Interviewer: What is the target?

Designer: It is an HPt domain-containing protein from Robertkochia, possibly just one domain of it. The binder is a 91-residue minibinder.

Interviewer: Here is the target sequence: MNTTDKTQRVNILKLFEYCLNDRENLKELLELLNERVEEFLASARMYLKAKDRFSIARVSHRLRNSLLMIEARGLLDFLDVIEHECQQLDSIVFLEKLLEDFEAEYRLVQADIQQQMKRLYA

And here is the starting binder: MRRTIKVPDPDIGVDLYLAALYGYAKLLKVEEDGDTTIYYYETPSGVEFVVYVYVNDEDETVIIVEGDDDPEVEDFYEALASNINDFVLNN

The two are predicted to dock like this:
Amino acid sequence: MNTTDKTQRVNILKLFEYCLNDRENLKELLELLNERVEEFLASARMYLKAKDRFSIARVSHRLRNSLLMIEARGLLDFLDVIEHECQQLDSIVFLEKLLEDFEAEYRLVQADIQQQMKRLYA
Amino acid sequence: MRRTIKVPDPDIGVDLYLAALYGYAKLLKVEEDGDTTIYYYETPSGVEFVVYVYVNDEDETVIIVEGDDDPEVEDFYEALASNINDFVLNN
């Protein structure tokens, strides 16, 4: 798979270049990003149960800035919609579905990242 | 030298952007001083420098790279500024 394959969900190669093509640094950075997404999911679900839409918007915004480094367009799009929906009066049902869909996309992104990392170690 | 990056966003996750620069300098330690996070670095040639990160009263993230005038410190700053500009400021 080349770096411009349009079926890719993320682009790690520009970030790899910023890491001076150091595979171990890239791996550690991607692990940190994974931790941030897991923290987001846990926090957003806790805030959803509390019906705290403003906190959901805040954590969504922060995660968005972290995900820019891997150009995860699908995840970024979900976060933009989640942040927008947090401004709506009756959005709880939509937010729950949006978080479920975000998580499903995230699992596909994780798989794509693992495939791309395997190629860098090959 | 003293170089400043201001981002009109208080929540940019600077730690991740700094972690991407691991190949440019070794992180020696991190300290908190009030609302400021202080990162201590050493270049491959052993030149020590400091990065200050805080959010100002205008809800902007301020990042300051401070140290001796040294090409490796300049390289670190330029890489950090480029990364933030490419991913945060232009999105």

What does the site look like?

Designer: It is mostly helical. The target offers hydrophobic side chains such as Leu29, Leu32, Leu33, Leu68 and Met69, along with Tyr18. Its polar residues include Asn25, His61 and Asn65, the acidic Glu28, and the basic Lys14, Arg36, Arg58 and Arg62. The binder meets them with a loop and two helices. All structures and outcomes here are computed, with each effect resting on a model's assessment of the interface rather than a measurement.

Interviewer: What does A19V do in the binder's first helix?

Designer: Predicted binding is essentially unchanged. Ala19 makes a backbone hydrogen bond to the target's Asn25, whereas valine rests against Leu29 and Leu32. The binder's Tyr22 also loses touch with Asn25, so gains and losses may cancel. The starting design remains the current lead.

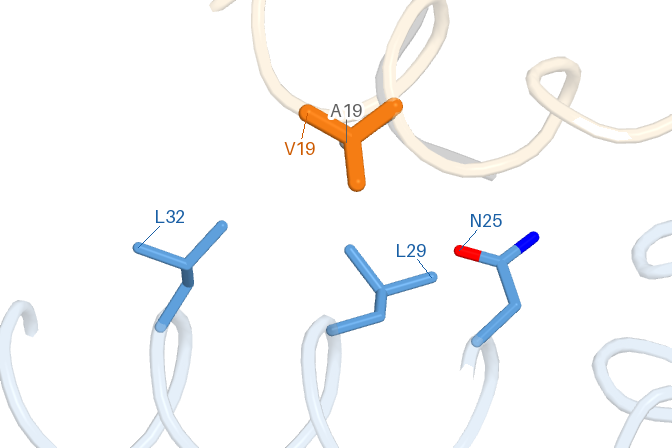
A19V near the target's Asn25, Leu29 and Leu32, with the old side chain gray, the new one orange and target residues blue. Here and below, any dashes link polar atoms that lie close in one sampled model; the text counts only contacts that most of the models share.

Interviewer: And A19M, with its longer side chain?

Designer: The modelled interface holds level. Methionine trades the Asn25 bond for contact with the target's Glu28, Leu29 and Leu32, and the binder's Ser82 gains a backbone hydrogen bond to the target's Tyr18. The added contact brings no advantage, so alanine stays.

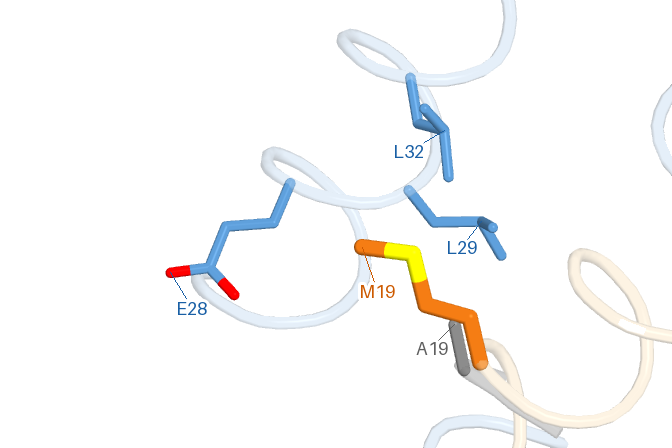
A19M with the target's Glu28, Leu29 and Leu32.

Interviewer: What about D15E, in the same helix?

Designer: It makes no real difference to predicted binding. Asp15 forms a salt bridge with the target's Arg36, and the longer glutamate reaches Arg62 as well. The Ser82 bond appears here too, but the candidate is set aside.

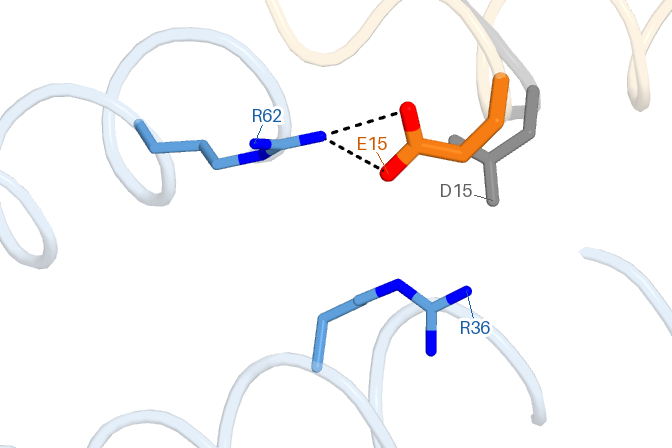
D15E with the target's Arg36 and Arg62.

Interviewer: How does Y22K fare?

Designer: The modelled interface improves. Like the tyrosine, Lys22 lies against the target's Asn25, but its positive charge adds a salt bridge to Glu28. The binder's Ser82 also settles against the target's Tyr18 and bonds to it through the backbone. The charge pair may contribute, though these changes arrive together. This becomes the current lead.

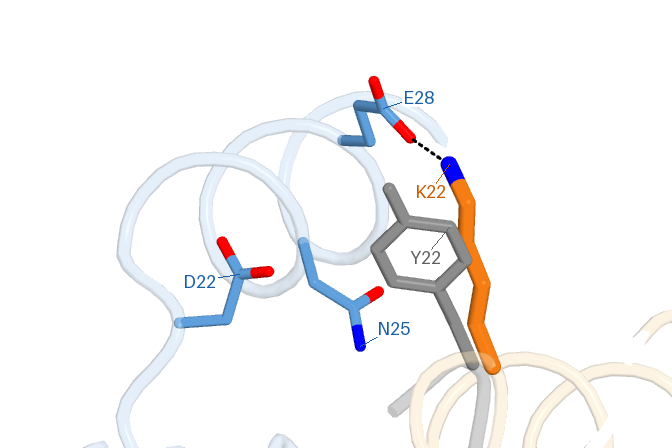
Y22K with the target's Asp22, Asn25 and Glu28.

Interviewer: What happens with D11E, in the binder's loop?

Designer: Predicted binding stays about the same. Both acids form a salt bridge with the target's Arg62 and a backbone hydrogen bond to Asn65. The extra length seems to offer nothing, and Asp11 remains.

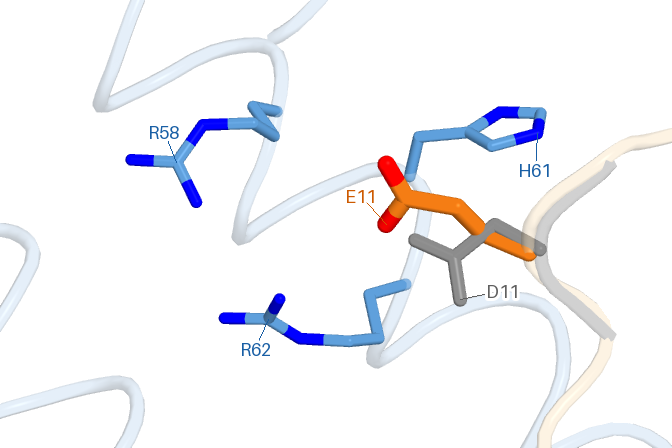
D11E with the target's Arg58, His61 and Arg62.

Interviewer: And L16F, in the first helix?

Designer: Predicted binding is weaker. Leu16 nestles against the target's Leu32, Arg36 and Ser66. Phenylalanine gives up Arg36 and adds Leu29, Leu33 and Met69. Elsewhere, the binder's Tyr17 gains contact with the target's Asn65, while Ser82 no longer leans on Tyr18. The rigid ring touches more, but may fit this spot less comfortably. Leucine stays.

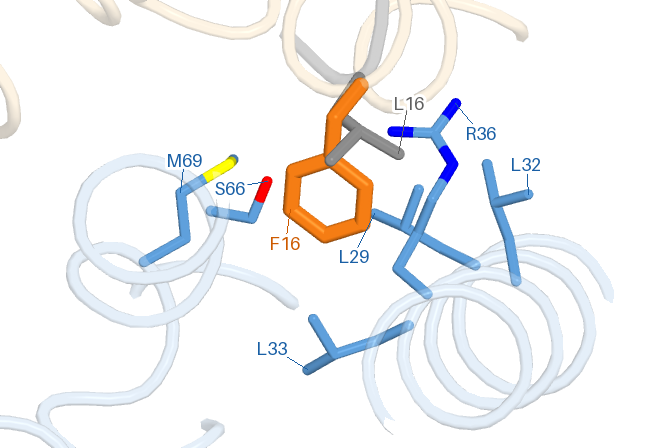
L16F with the target's Leu29, Leu32, Leu33, Arg36, Ser66 and Met69.

Interviewer: What does A19S give?

Designer: There is no appreciable change in the modelled interface. In the current lead, Ala19 only grazes the target's Asn25 and Leu29. Serine brushes those and Leu32 without finding a hydrogen bond for its hydroxyl, and it is not kept.

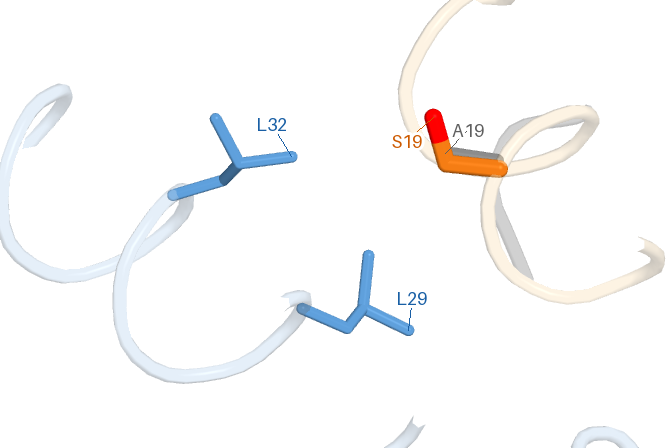
A19S with the target's Leu29 and Leu32.

Interviewer: How about D86S, in the binder's second helix?

Designer: Predicted binding holds steady. Asp86 sits against the target's Lys14, forms a salt bridge with it and hydrogen-bonds to Tyr18. Serine makes only a hydrogen bond to Lys14, and the binder's Ser82 loses its close fit against Tyr18. This suggests the charge is dispensable, though the current lead keeps Asp86.

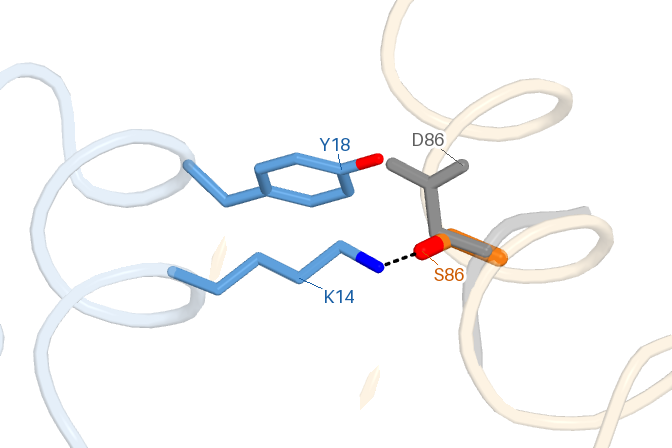
D86S with the target's Lys14 and Tyr18.

Interviewer: And A79D, in that same helix?

Designer: The modelled interface deteriorates. Ala79 lightly touches the target's Tyr18, while aspartate finds no lasting partner. The binder's Leu16 even gains contact with the target's Leu33, so the contacts explain little. An unpaired charge near the interface could be costly. Alanine stays.

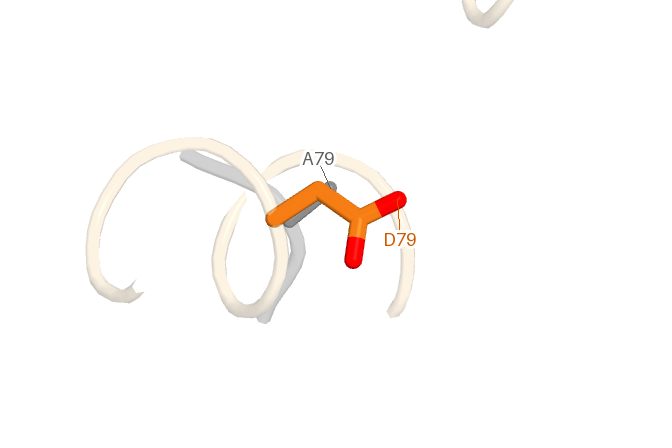
A79D, with no target residue close enough to be drawn.

Interviewer: What comes of G13D, in the loop?

Designer: Predicted binding is much stronger. Gly13 has no stable contact, whereas Asp13 forms a salt bridge with the target's Arg36, which the binder's Asp15 relinquishes. Nearby, the binder's Asp11 gains a salt bridge to the target's Arg58, and Ile12 makes a backbone hydrogen bond to Arg62 and rests on Asn65. An acid suits this arginine-rich patch, and replacing flexible glycine may also steady the loop. This candidate is now the current lead.

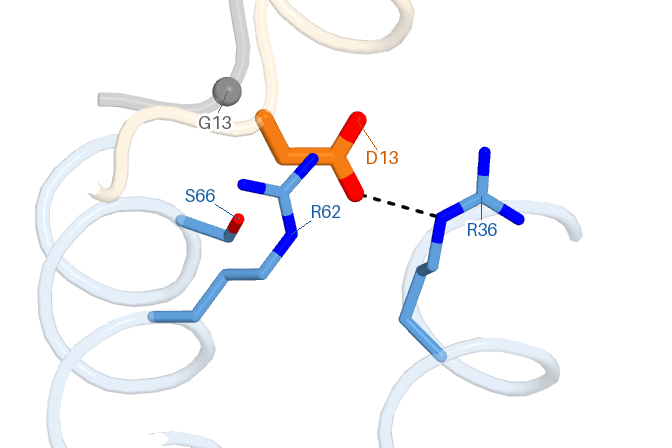
G13D with the target's Arg36, Arg62 and Ser66.

Interviewer: What about K6I, in the binder's first strand?

Designer: The modelled interface is much as before. Neither lysine nor isoleucine makes sustained contact with the target, which probably explains the indifference. Lys6 remains.

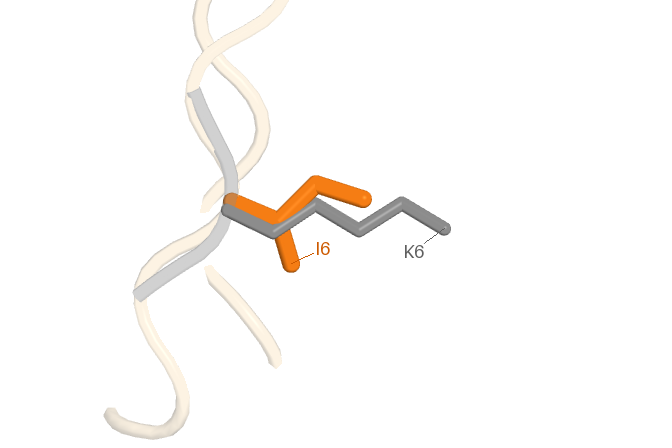
K6I, with no target residue within drawing distance.

Interviewer: And N83M, in the second helix?

Designer: It makes predicted binding stronger. Both asparagine and methionine lie against the target's Tyr18 and form a backbone hydrogen bond with it, so the contacts alone do not explain the gain. A flexible, nonpolar side chain may cover the aromatic ring better than a polar amide does. Met83 joins Lys22 and Asp13 in the current lead.

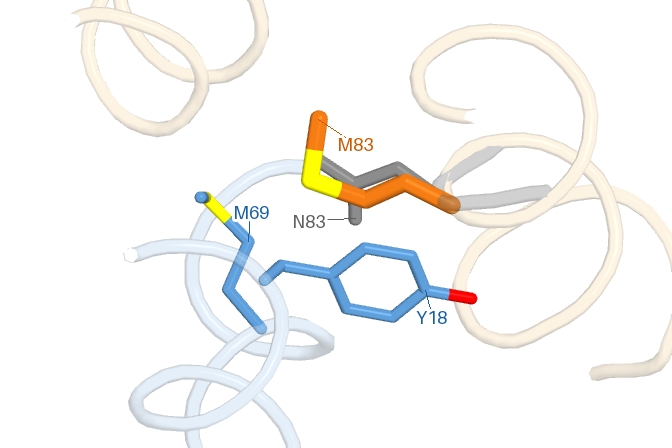
N83M with the target's Tyr18 and Met69.

Interviewer: What does D13K do?

Designer: Here the modelled interface deteriorates. Asp13 rests on the target's Arg36 and pairs with its charge, while lysine puts another positive charge beside it. The binder's Asp15 recovers its bridge to Arg36, but Ile12 loses its bond to the target's Arg62, and Leu16 its contact with Leu33. Repulsion is a likely cause. Since aspartate outdoes both glycine and lysine, the negative charge seems to matter, and it stays.

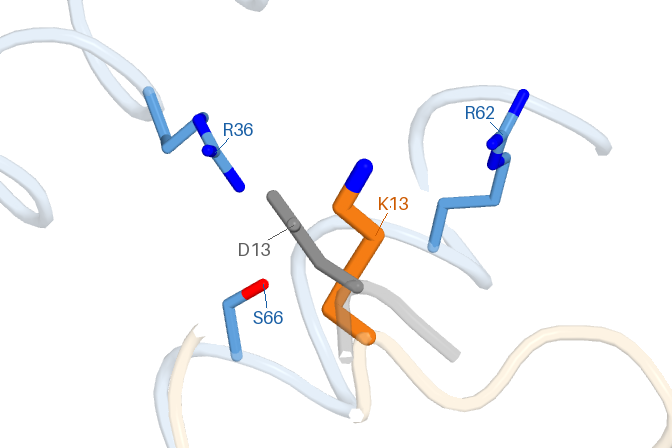
D13K with the target's Arg36, Arg62 and Ser66.

Interviewer: How does A19Y compare?

Designer: Predicted binding is about equal. Where alanine only skims the target, tyrosine lies against its Glu28, Leu29 and Leu32 and hydrogen-bonds to Glu28. Meanwhile, the binder's Leu16 loses the target's Leu33. Valine, methionine, serine and tyrosine each match alanine, so this position appears permissive. Ala19 is retained.

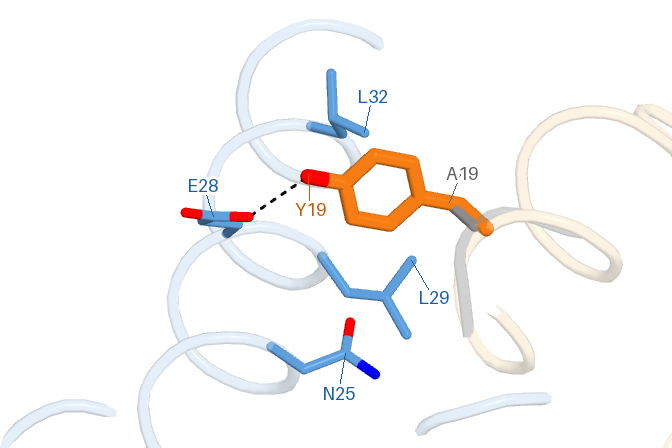
A19Y with the target's Asn25, Glu28, Leu29 and Leu32.

Interviewer: What happens with D9L, in the loop?

Designer: The result is weaker predicted binding. Asp9 sits against the target's His61 and hydrogen-bonds to both His61 and Asn65. Leucine's side chain cannot make those bonds and only brushes these residues. The binder's Asp13 gains contact and a salt bridge with the target's Arg62, but apparently that does not compensate. Asp9 stays.

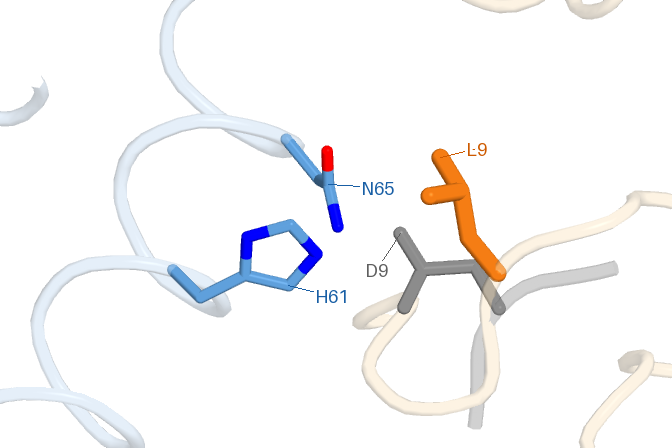
D9L with the target's His61 and Asn65.

Interviewer: And K22V?

Designer: The modelled interface is effectively unchanged. Valine keeps the contact with the target's Asn25 but loses the salt bridge to Glu28. The bridge therefore looks inessential in this background, and the earlier gain may owe something to removing the bulky tyrosine. The current lead keeps Lys22.

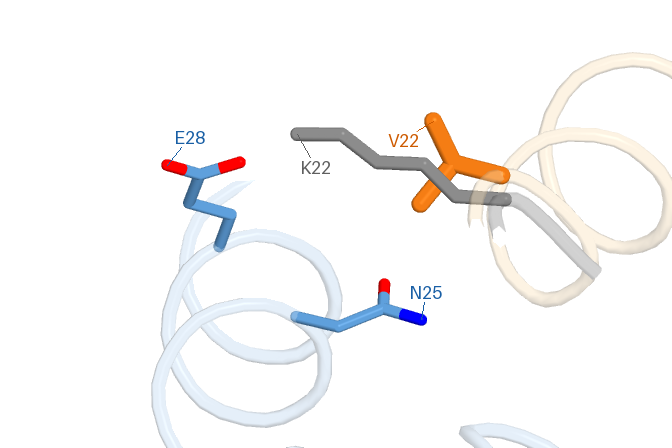
K22V with the target's Asn25 and Glu28.

Interviewer: Which design comes out best overall?

Designer: The one carrying G13D+Y22K+N83M. Its predicted binding is much stronger than the starting design's, and its interface is modelled with confidence.

Its sequence is: MRRTIKVPDPDIDVDLYLAALKGYAKLLKVEEDGDTTIYYYETPSGVEFVVYVYVNDEDETVIIVEGDDDPEVEDFYEALASMINDFVLNN

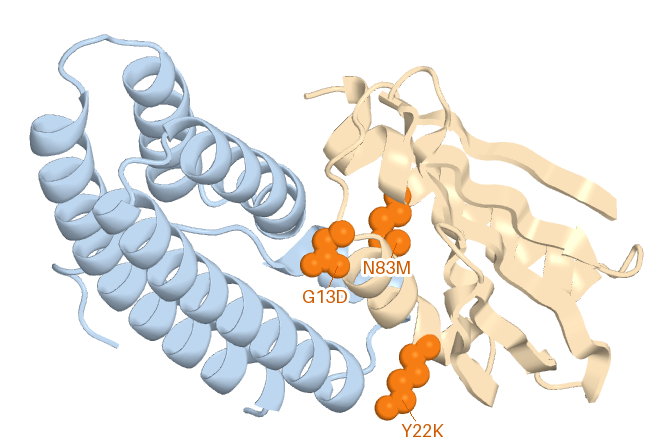
The whole final complex, with the target pale blue, the binder pale orange and side chains that differ from the start as orange spheres.

Interviewer: So what does this target want from a binder?

Designer: The predictions favor an acidic loop facing the target's basic patch. The binder's Asp13, which brings the largest gain, pairs with the target's Arg36. Asp9 hydrogen-bonds to His61 and Asn65, and position 11 accepts either acid beside the arginines.

In the first helix, they favor leucine at binder position 16 against the target's Leu32 and Leu33, and lysine or valine at 22 beside Asn25. In the second, they favor methionine at 83 against the target's Tyr18. The binder's Tyr17 and Phe87 both contact the target's Met69, though neither is tested by substitution. Binder positions 6, 15, 19 and 86 tolerate the changes tried, without benefit.

The predictions disfavor a positive charge at binder position 13, leucine in place of the hydrogen-bonding Asp9, a bulky ring at 16 and an unpaired acid at 79. For this target, they reward well-placed charge and side chains that fit, while extra contact alone is no guarantee of a gain.